# Nanobody variants against a secreted protein

The target is a secreted protein with this sequence: MTEDGVPGVGVAVHDSGSGRVGLVASHRSPHVLLRPLDGGREWEADPGHLRPLSRAEFLSAQLAEVNARSRHPRPC

The starting nanobody, numbered sequentially along its chain, is: EVQLVESGGGLVQAGESLRLSCAASGSIPHVLASGWYRQPPGKQREGVAAIDPDDATAYAESVKGRFAISKANAKNTVYLQMNSLRPEDTAVYYCKVLSKYRPYWGQGTQVTVSS

Computed backbone of the complex, before any changes:
């Protein structure tokens, strides 16, 4: 967490706006760029929609993110 | 440029054990998690086990109690101990290391379990 309450770069978060989990890649006010856990395209998120994951949630998301990429039959 | 190399795969009989290793060719800074994933024949890749820097672990339900993930203090190696193997564990197994900056994936090692 930074002084603004925005999770810091590298923190794993849930984005309620998209329903996705990601890593904070950078802060681009007024938005935050998030990166998928398995790699791929970043997306912009509203910092107010972000919730840091617990350790257990993060590890579970690691397993699920590989499967989430597979649900979209595109190689990226 | 760091490479991950898996080893330890092969052909075994049901009920036997294998130990997979994943060695990185150099250090990866800011590791957030490491894990093992598998792709069974004709199926999508699925997560098997994950471990974080503080040794917290998570496992797919289908492998709990049979598989154990660990890592060496020498830092560049992640292991998967696979016990009580079943034919449905047949897959290409991949190592992944997630850093703050990007994921790293290995090339995969084939595990085949015959009945």
């Amino acid at each position: 967490m930074t002084e603004d309450g925005v999770p810091g770069v590298g923190v794993a978060v849930h984005d309620s706006g998209s329903g996705r989990v990601g890593l904070v890649a950078s802060h681009r006010s007024p938005h935050v760029l998030l990166r998928p856990l398995d790699g791929g395209r970043e997306w912009e998120a509203d910092p107010g929609h972000l919730r840091p994951l617990s350790r257990a949630e993060f590890l579970s998301a690691q397993l699920a993110e590989v499967n989430a990429r597979s649900r979209h039959p595109r190689p990226c | 440029e760091v490479q991950l190399v898996e080893s330890g795969g092969g052909l075994v009989q049901a009920g036997e054990s294998l130990r997979l290793s994943c060695a990185a060719s150099g250090s990866i800074p800011h590791v957030l998690a490491s894990g093992w994933y598998r792709q069974p024949p004709g199926k999508q890749r699925e997560g098997v086990a994950a471990i974080d820097p503080d040794d917290a672990t998570a496992y797919a339900e289908s492998v709990k109690g049979r598989f154990a993930i660990s890592k060496a203090n020498a830092k560049n190696t992640v292991y998967l101990q696979m016990n009580s193997l079943r034919p449905e564990d047949t897959a290409v197994y991949y190592c992944k290391v997630l850093s703050k900056y990007r994921p790293y994936w290995g090339q995969g090692t084939q595990v085949t379990v015959s009945s």

All structures and outcomes here are model predictions, and none has been checked by experiment.

## CDR2 and CDR3

Q: What does the binder variant I51Y+L98I+S99R+P103A do to binding?

A: Decline, and a large one is predicted. In the starting design, binder L98 rests against target L23 and F58, and binder P103 against target D38 and G39. The variant has no reliable modelled pose, so no single replacement can be blamed. The start remains the incumbent, the best design so far.

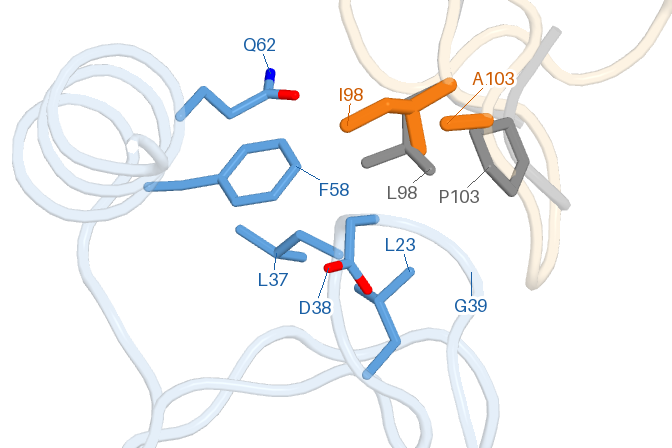
L98I and P103A near target L23, D38, G39 and F58, with old side chains gray, new ones orange and target residues blue. Dashes in these pictures mark polar contacts in a single prediction; only those that persist from model to model count as bonds in the text.

Q: How does D55H+R102A stack up against the incumbent?

A: Roughly level in predicted binding. Neither position holds a lasting contact with the target before or after, which probably explains why both charges can go. The variant is not kept.

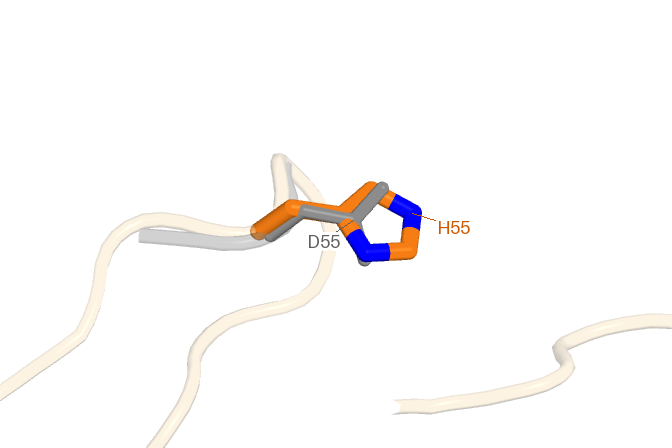
D55H, with no target residue close enough to be drawn.

## The helix around target Q62

Q: Would A33S+Y59L+P103A disrupt binding?

A: No, it is predicted to enhance binding, and it becomes the incumbent. Binder S33 keeps alanine's contact with target F58 and adds a hydrogen bond to target Q62, while binder Y37 loses its bond to that residue's backbone. Binder position 59 only grazes target L63 either way. Binder A103 sits more loosely than proline on target D38 and G39, and binder W105 now packs against D38 and bonds to its backbone. Removing the rigid proline may let the loop settle, though the credit is shared.

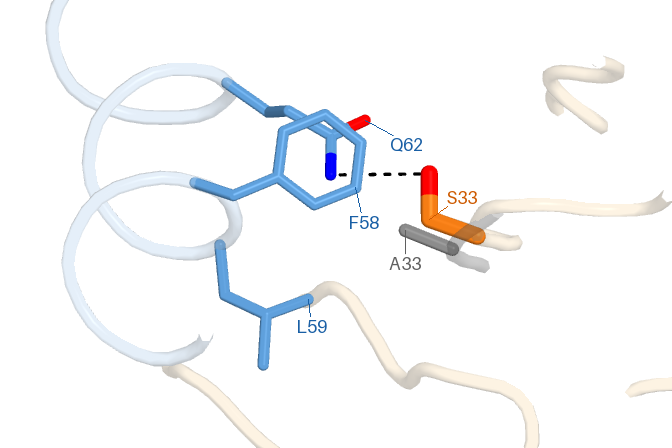
A33S beside target F58, L59 and Q62.

Q: What is the binding consequence of D54E+A58V?

A: A predicted improvement, and both replacements are carried forward. The longer binder E54 forms a salt bridge with target R55, where aspartate made a backbone hydrogen bond. Binder A58 reached only target L59, whereas valine spans target L59 and L63, a plausible fit for two neighbouring leucines on a helix. Binder A50 also gains contact with target Q62.

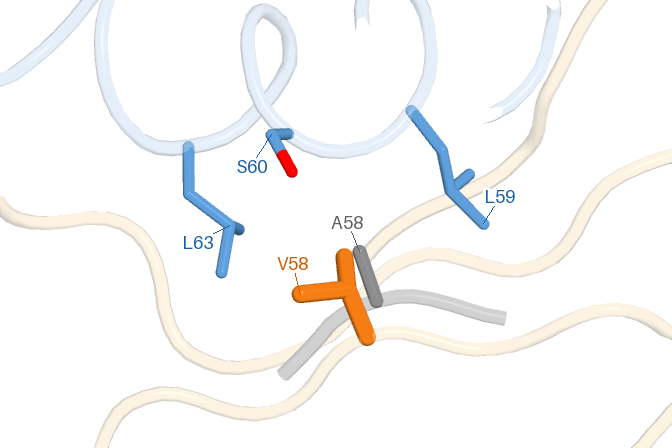
A58V beside target L59, S60 and L63.

Q: Where does S33H+R102H stand relative to the incumbent?

A: Behind it in predicted binding, so it is dropped. Binder H33 retains the hydrogen bond to target Q62 and adds packing with target F58 and L59, but binder A50 loses Q62. Binder position 102 gives up only a faint touch on target R35. Since an earlier variant tolerated losing that arginine, crowding by the ring at 33 is the likelier cause.

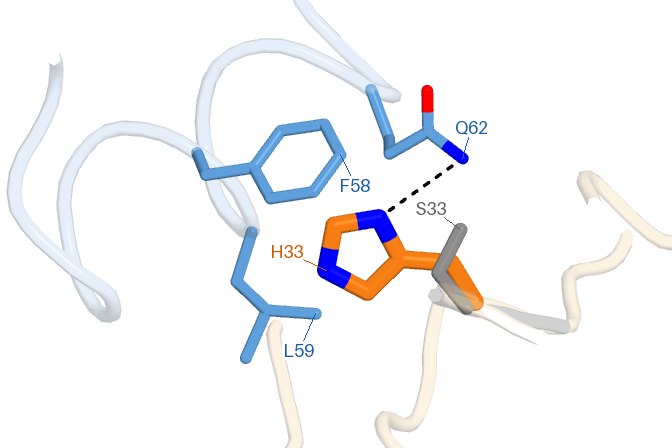
S33H beside target F58, L59 and Q62.

## Around target L23, R55 and F58

Q: Would L32A+T57A disrupt binding?

A: Yes, severely, according to the prediction. Binder L32 bridges target L23 and F58, while alanine reaches only F58. Binder position 57 just brushes target L59 in both forms, so the lost hydrophobic bridge is the main suspect.

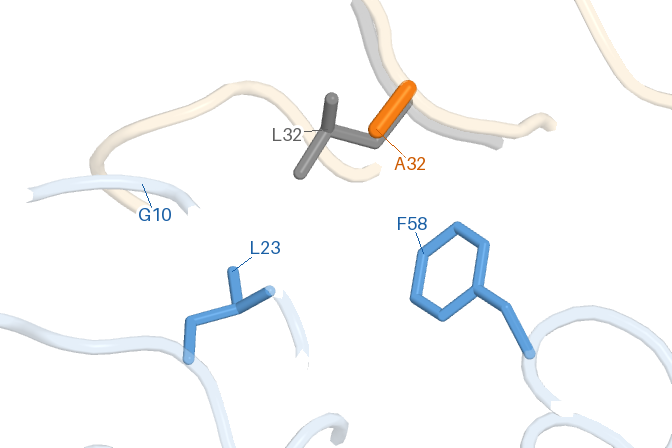
L32A near target G10, L23 and F58.

Q: What effect does E54Q+A56E have on binding?

A: None to speak of is predicted, and the incumbent stays. Neutral binder Q54 gives up the salt bridge to target R55, and binder E56, like the alanine before it, only skims target R55 and L59. That salt bridge therefore seems to be worth little.

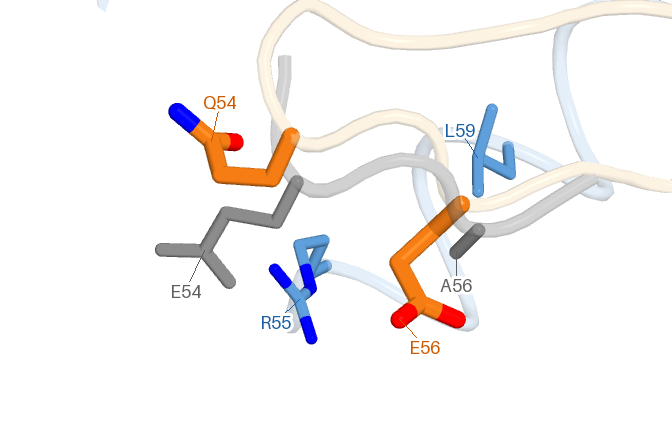
E54Q and A56E near target R55 and L59.

Q: How does L32V+L98F compare with the incumbent?

A: Far behind it in predicted binding. Binder V32 loses target L23, as alanine did. Binder F98 keeps leucine's contacts with target L23, L37 and F58 and spreads onto target R35 and P36, but binder A50, K100 and A103 each lose a contact. A shorter side chain at 32 and a bulkier one at 98 may both spoil the fit.

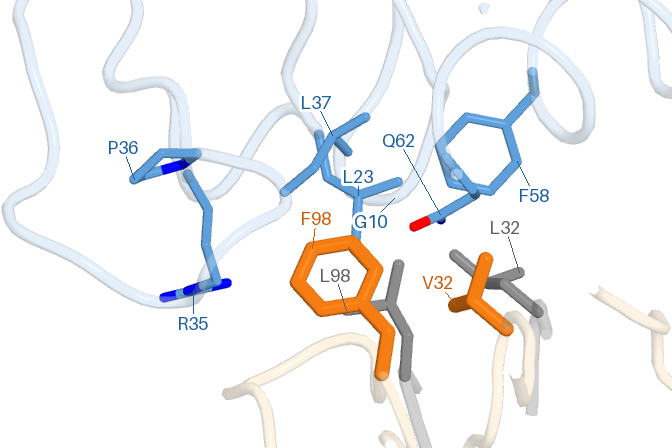
L32V and L98F among target L23, R35, P36, L37 and F58.

## The target surface at V9, G10 and R35

Q: Would S33Q+D52P+E54I+K100I disrupt binding?

A: Yes, heavily in the prediction, which finds no dependable pose. In the incumbent, binder S33 bonds to target Q62, and binder D52 and E54 pair with target R55. Binder K100 lies along target V9 and G10, with a backbone hydrogen bond to target R35. With all four changed, the cause cannot be located.

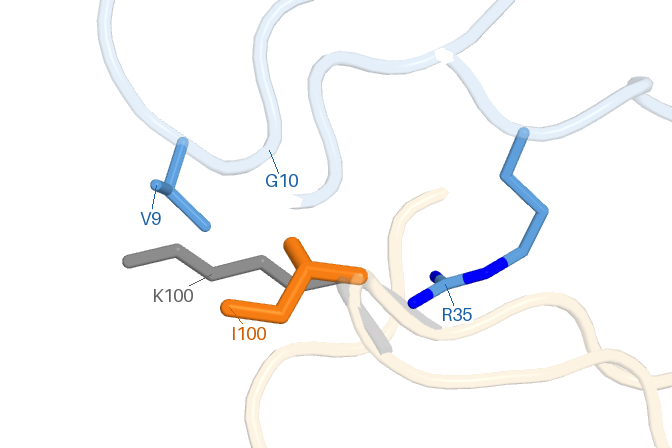
K100I near target V9, G10 and R35.

Q: What does L32F+L98M+K100R do to binding?

A: A steep decline is predicted, again without a trustworthy pose. These replacements preserve hydrophobicity or charge, yet they reshape both binder leucines that meet target L23 and F58, along with the lysine on target V9 and G10. Shape may matter here as much as chemical class.

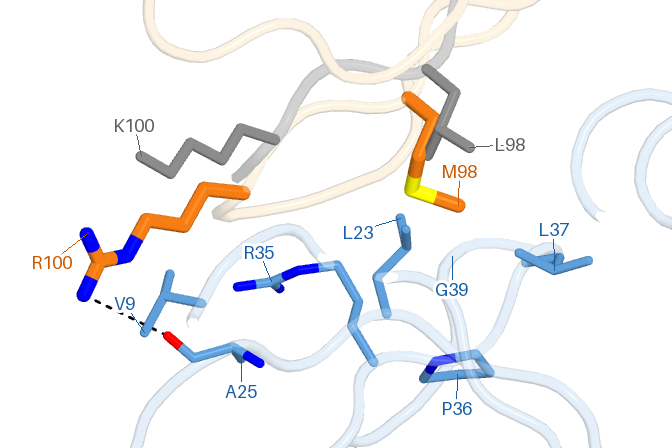
L98M and K100R near target V9, L23, R35 and L37.

## The edges of CDR2 and CDR3

Q: How does E54G+L59Y stack up against the incumbent?

A: About even in predicted binding, so it is not adopted. Binder G54 trades the salt bridge with target R55 for a backbone hydrogen bond, again suggesting that the charge is optional. Binder position 59 stays at the fringe of target L63.

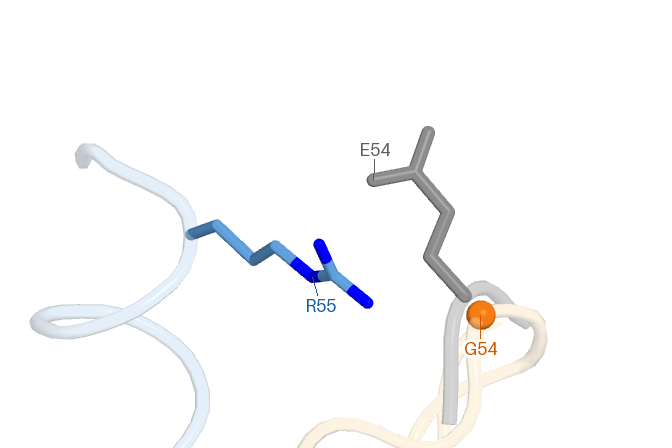
E54G beside target R55.

Q: Would L59M+S99R disrupt binding?

A: Yes, a large loss is predicted. Binder M59 grazes target L63 just as leucine does. Binder S99 lightly touches target L23, but arginine finds no stable partner, and neighbouring binder K100 loses target V9, G10 and R35. The long, charged side chain may unsettle this stretch of CDR3.

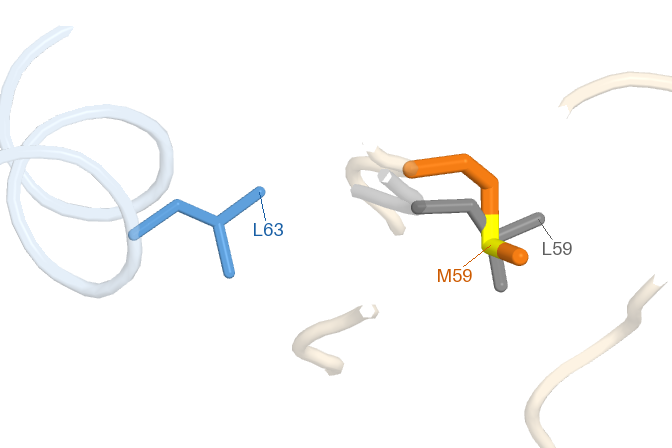
L59M beside target L63.

Q: What is the binding consequence of S33A+I51L+D52T+L59Y?

A: Improvement is predicted, and this becomes the incumbent, with positions 33 and 59 back at their starting residues. Binder A33 packs against target F58 and Q62 in place of serine's hydrogen bond. Binder T52 drops the salt bridge to target R55, and binder positions 51 and 59 make little or no contact. Hydrogen bonds from binder K96 to target Q62 and from binder K100 to target R35 also disappear. The contacts do not explain the gain, but these polar links appear dispensable.

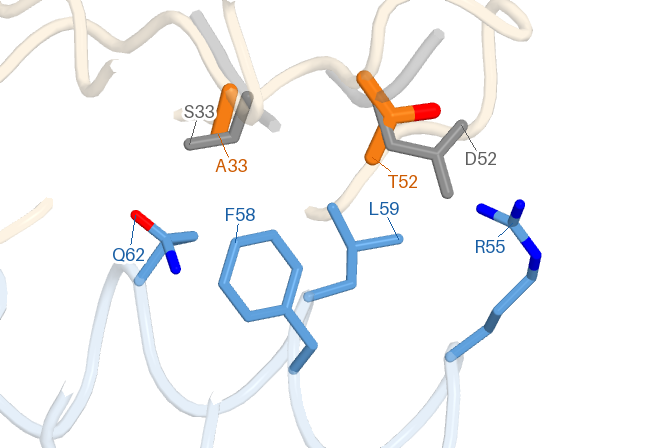
S33A and D52T near target R55, F58, L59 and Q62.

Q: Where does S99D+Y101W stand against the incumbent?

A: Behind it in predicted binding. Binder D99 still brushes target L23, and binder W101 keeps tyrosine's backbone hydrogen bond to target R35, so the contacts offer no explanation. Both charges tried at 99 occur in weaker variants, hinting that neutral serine suits the position.

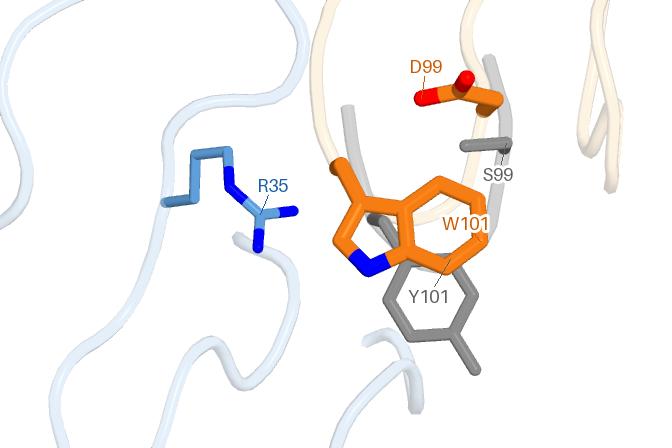
S99D and Y101W, with target R35.

## The helix face at target L59 and L63

Q: Would V58G+Y59R+A103Y disrupt binding?

A: Yes, the predicted loss is large. Binder G58 has no side chain to cover target L59 and L63, and binder R59 remains peripheral. Binder Y103 reaches well beyond alanine's contact with target D38, adding target R35, L37 and G39 and hydrogen bonds to the backbone of target P36 and G39. However, binder W105 loses its hold on D38. The new contacts seem unable to repay the lost ones.

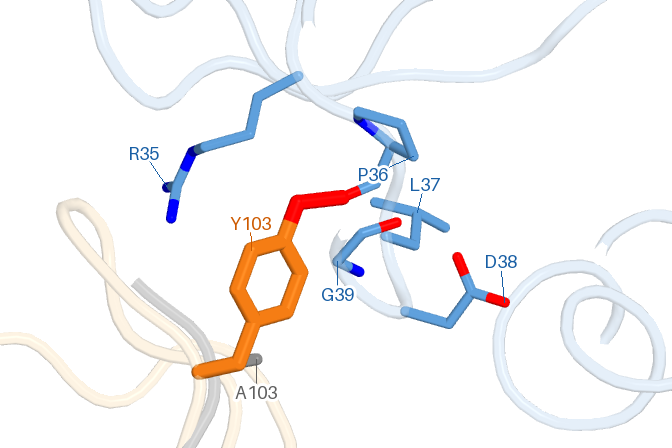
A103Y beside target R35, P36, L37, D38 and G39.

Q: What does V58W+Y101Q do to binding?

A: A sharp decline is predicted, with no credible pose. Tryptophan may be too large for the place binder V58 fills against target L59 and L63. Binder Y101 bonds to target R35 through its backbone, which glutamine could also do, though that replacement cannot be cleared.

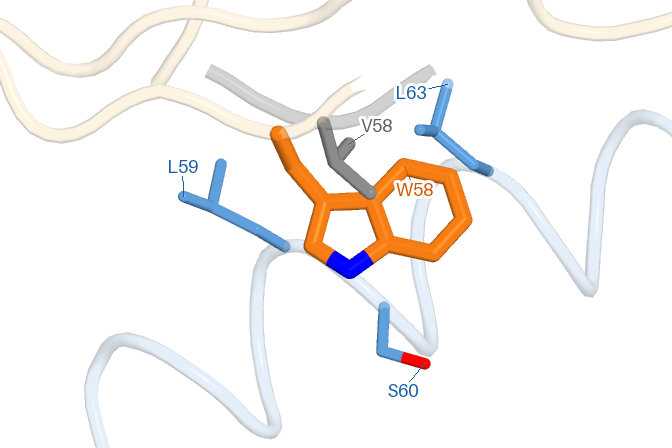
V58W near target L59, S60 and L63.

Q: How does A56E+Y59F compare with the incumbent?

A: Roughly level in predicted binding, and it is not kept. Binder A56 only skims target L59, while E56 forms a salt bridge with target R55. Binder F59 grazes target L63 as tyrosine does, and binder R45 loses target V66. Pairing with R55 again brings no evident net benefit.

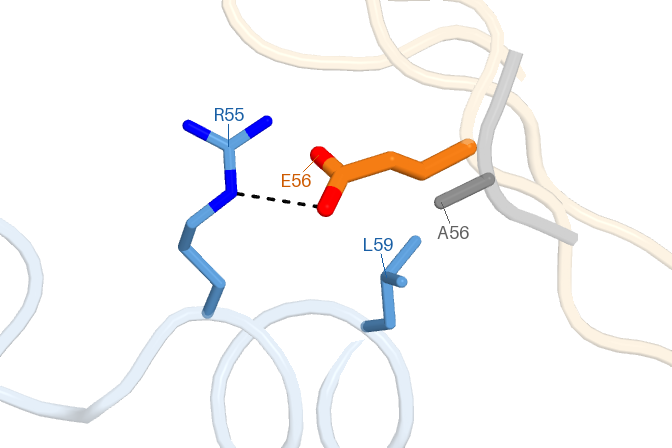
A56E near target R55 and L59.

Q: Would T52D+E54D+D55H+V58A disrupt binding?

A: Yes, strongly, as modelled. Binder D52 restores its salt bridge to target R55, while binder positions 54 and 55 make little or no contact. Binder A58 keeps target L59 but loses target L63, and binder A50 loses target Q62. Reduced helix packing is a plausible cause, though it is not isolated.

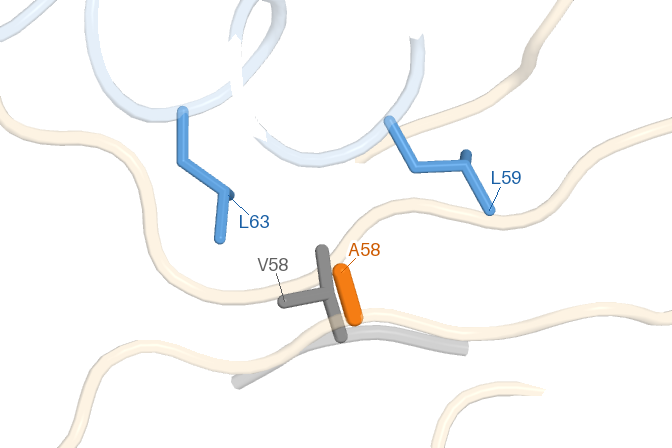
V58A beside target L59 and L63.

## The whole interface

The best design overall carries I51L+D52T+D54E+A58V+P103A. It has a confidently modelled interface and is predicted to bind far better than the start.

Its sequence is: EVQLVESGGGLVQAGESLRLSCAASGSIPHVLASGWYRQPPGKQREGVAALTPEDATVYAESVKGRFAISKANAKNTVYLQMNSLRPEDTAVYYCKVLSKYRAYWGQGTQVTVSS

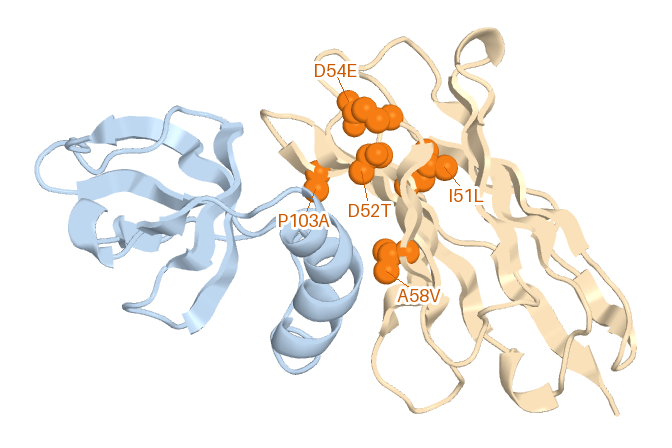
The final complex, with the target pale blue, the binder pale orange and side chains that differ from the start as orange spheres.

The predictions favor close hydrophobic packing on this target. Binder L32 and L98 cover target L23 and F58, and every variant altering either leucine fares much worse. Binder position 58 suits a medium side chain such as valine, spanning target L59 and L63. Position 33 suits a small one, alanine or serine, beside target F58 and Q62.

In the binder's CDR3, the predictions favor S99, K100 against target G10, Y101 bonded to target R35, and a small residue at 103, with W105 on target D38. Binder K96 bonds to the backbone of target L37, and framework Y37 and R45 meet target V66, though these were never varied.

The changes to avoid appear to be resizing the leucines or V58, adding bulk at 33 or 103, and placing a charge at 99, although each was tried only alongside other replacements. Salt bridges to target R55 look optional, and extra contacts alone do not promise better predicted binding.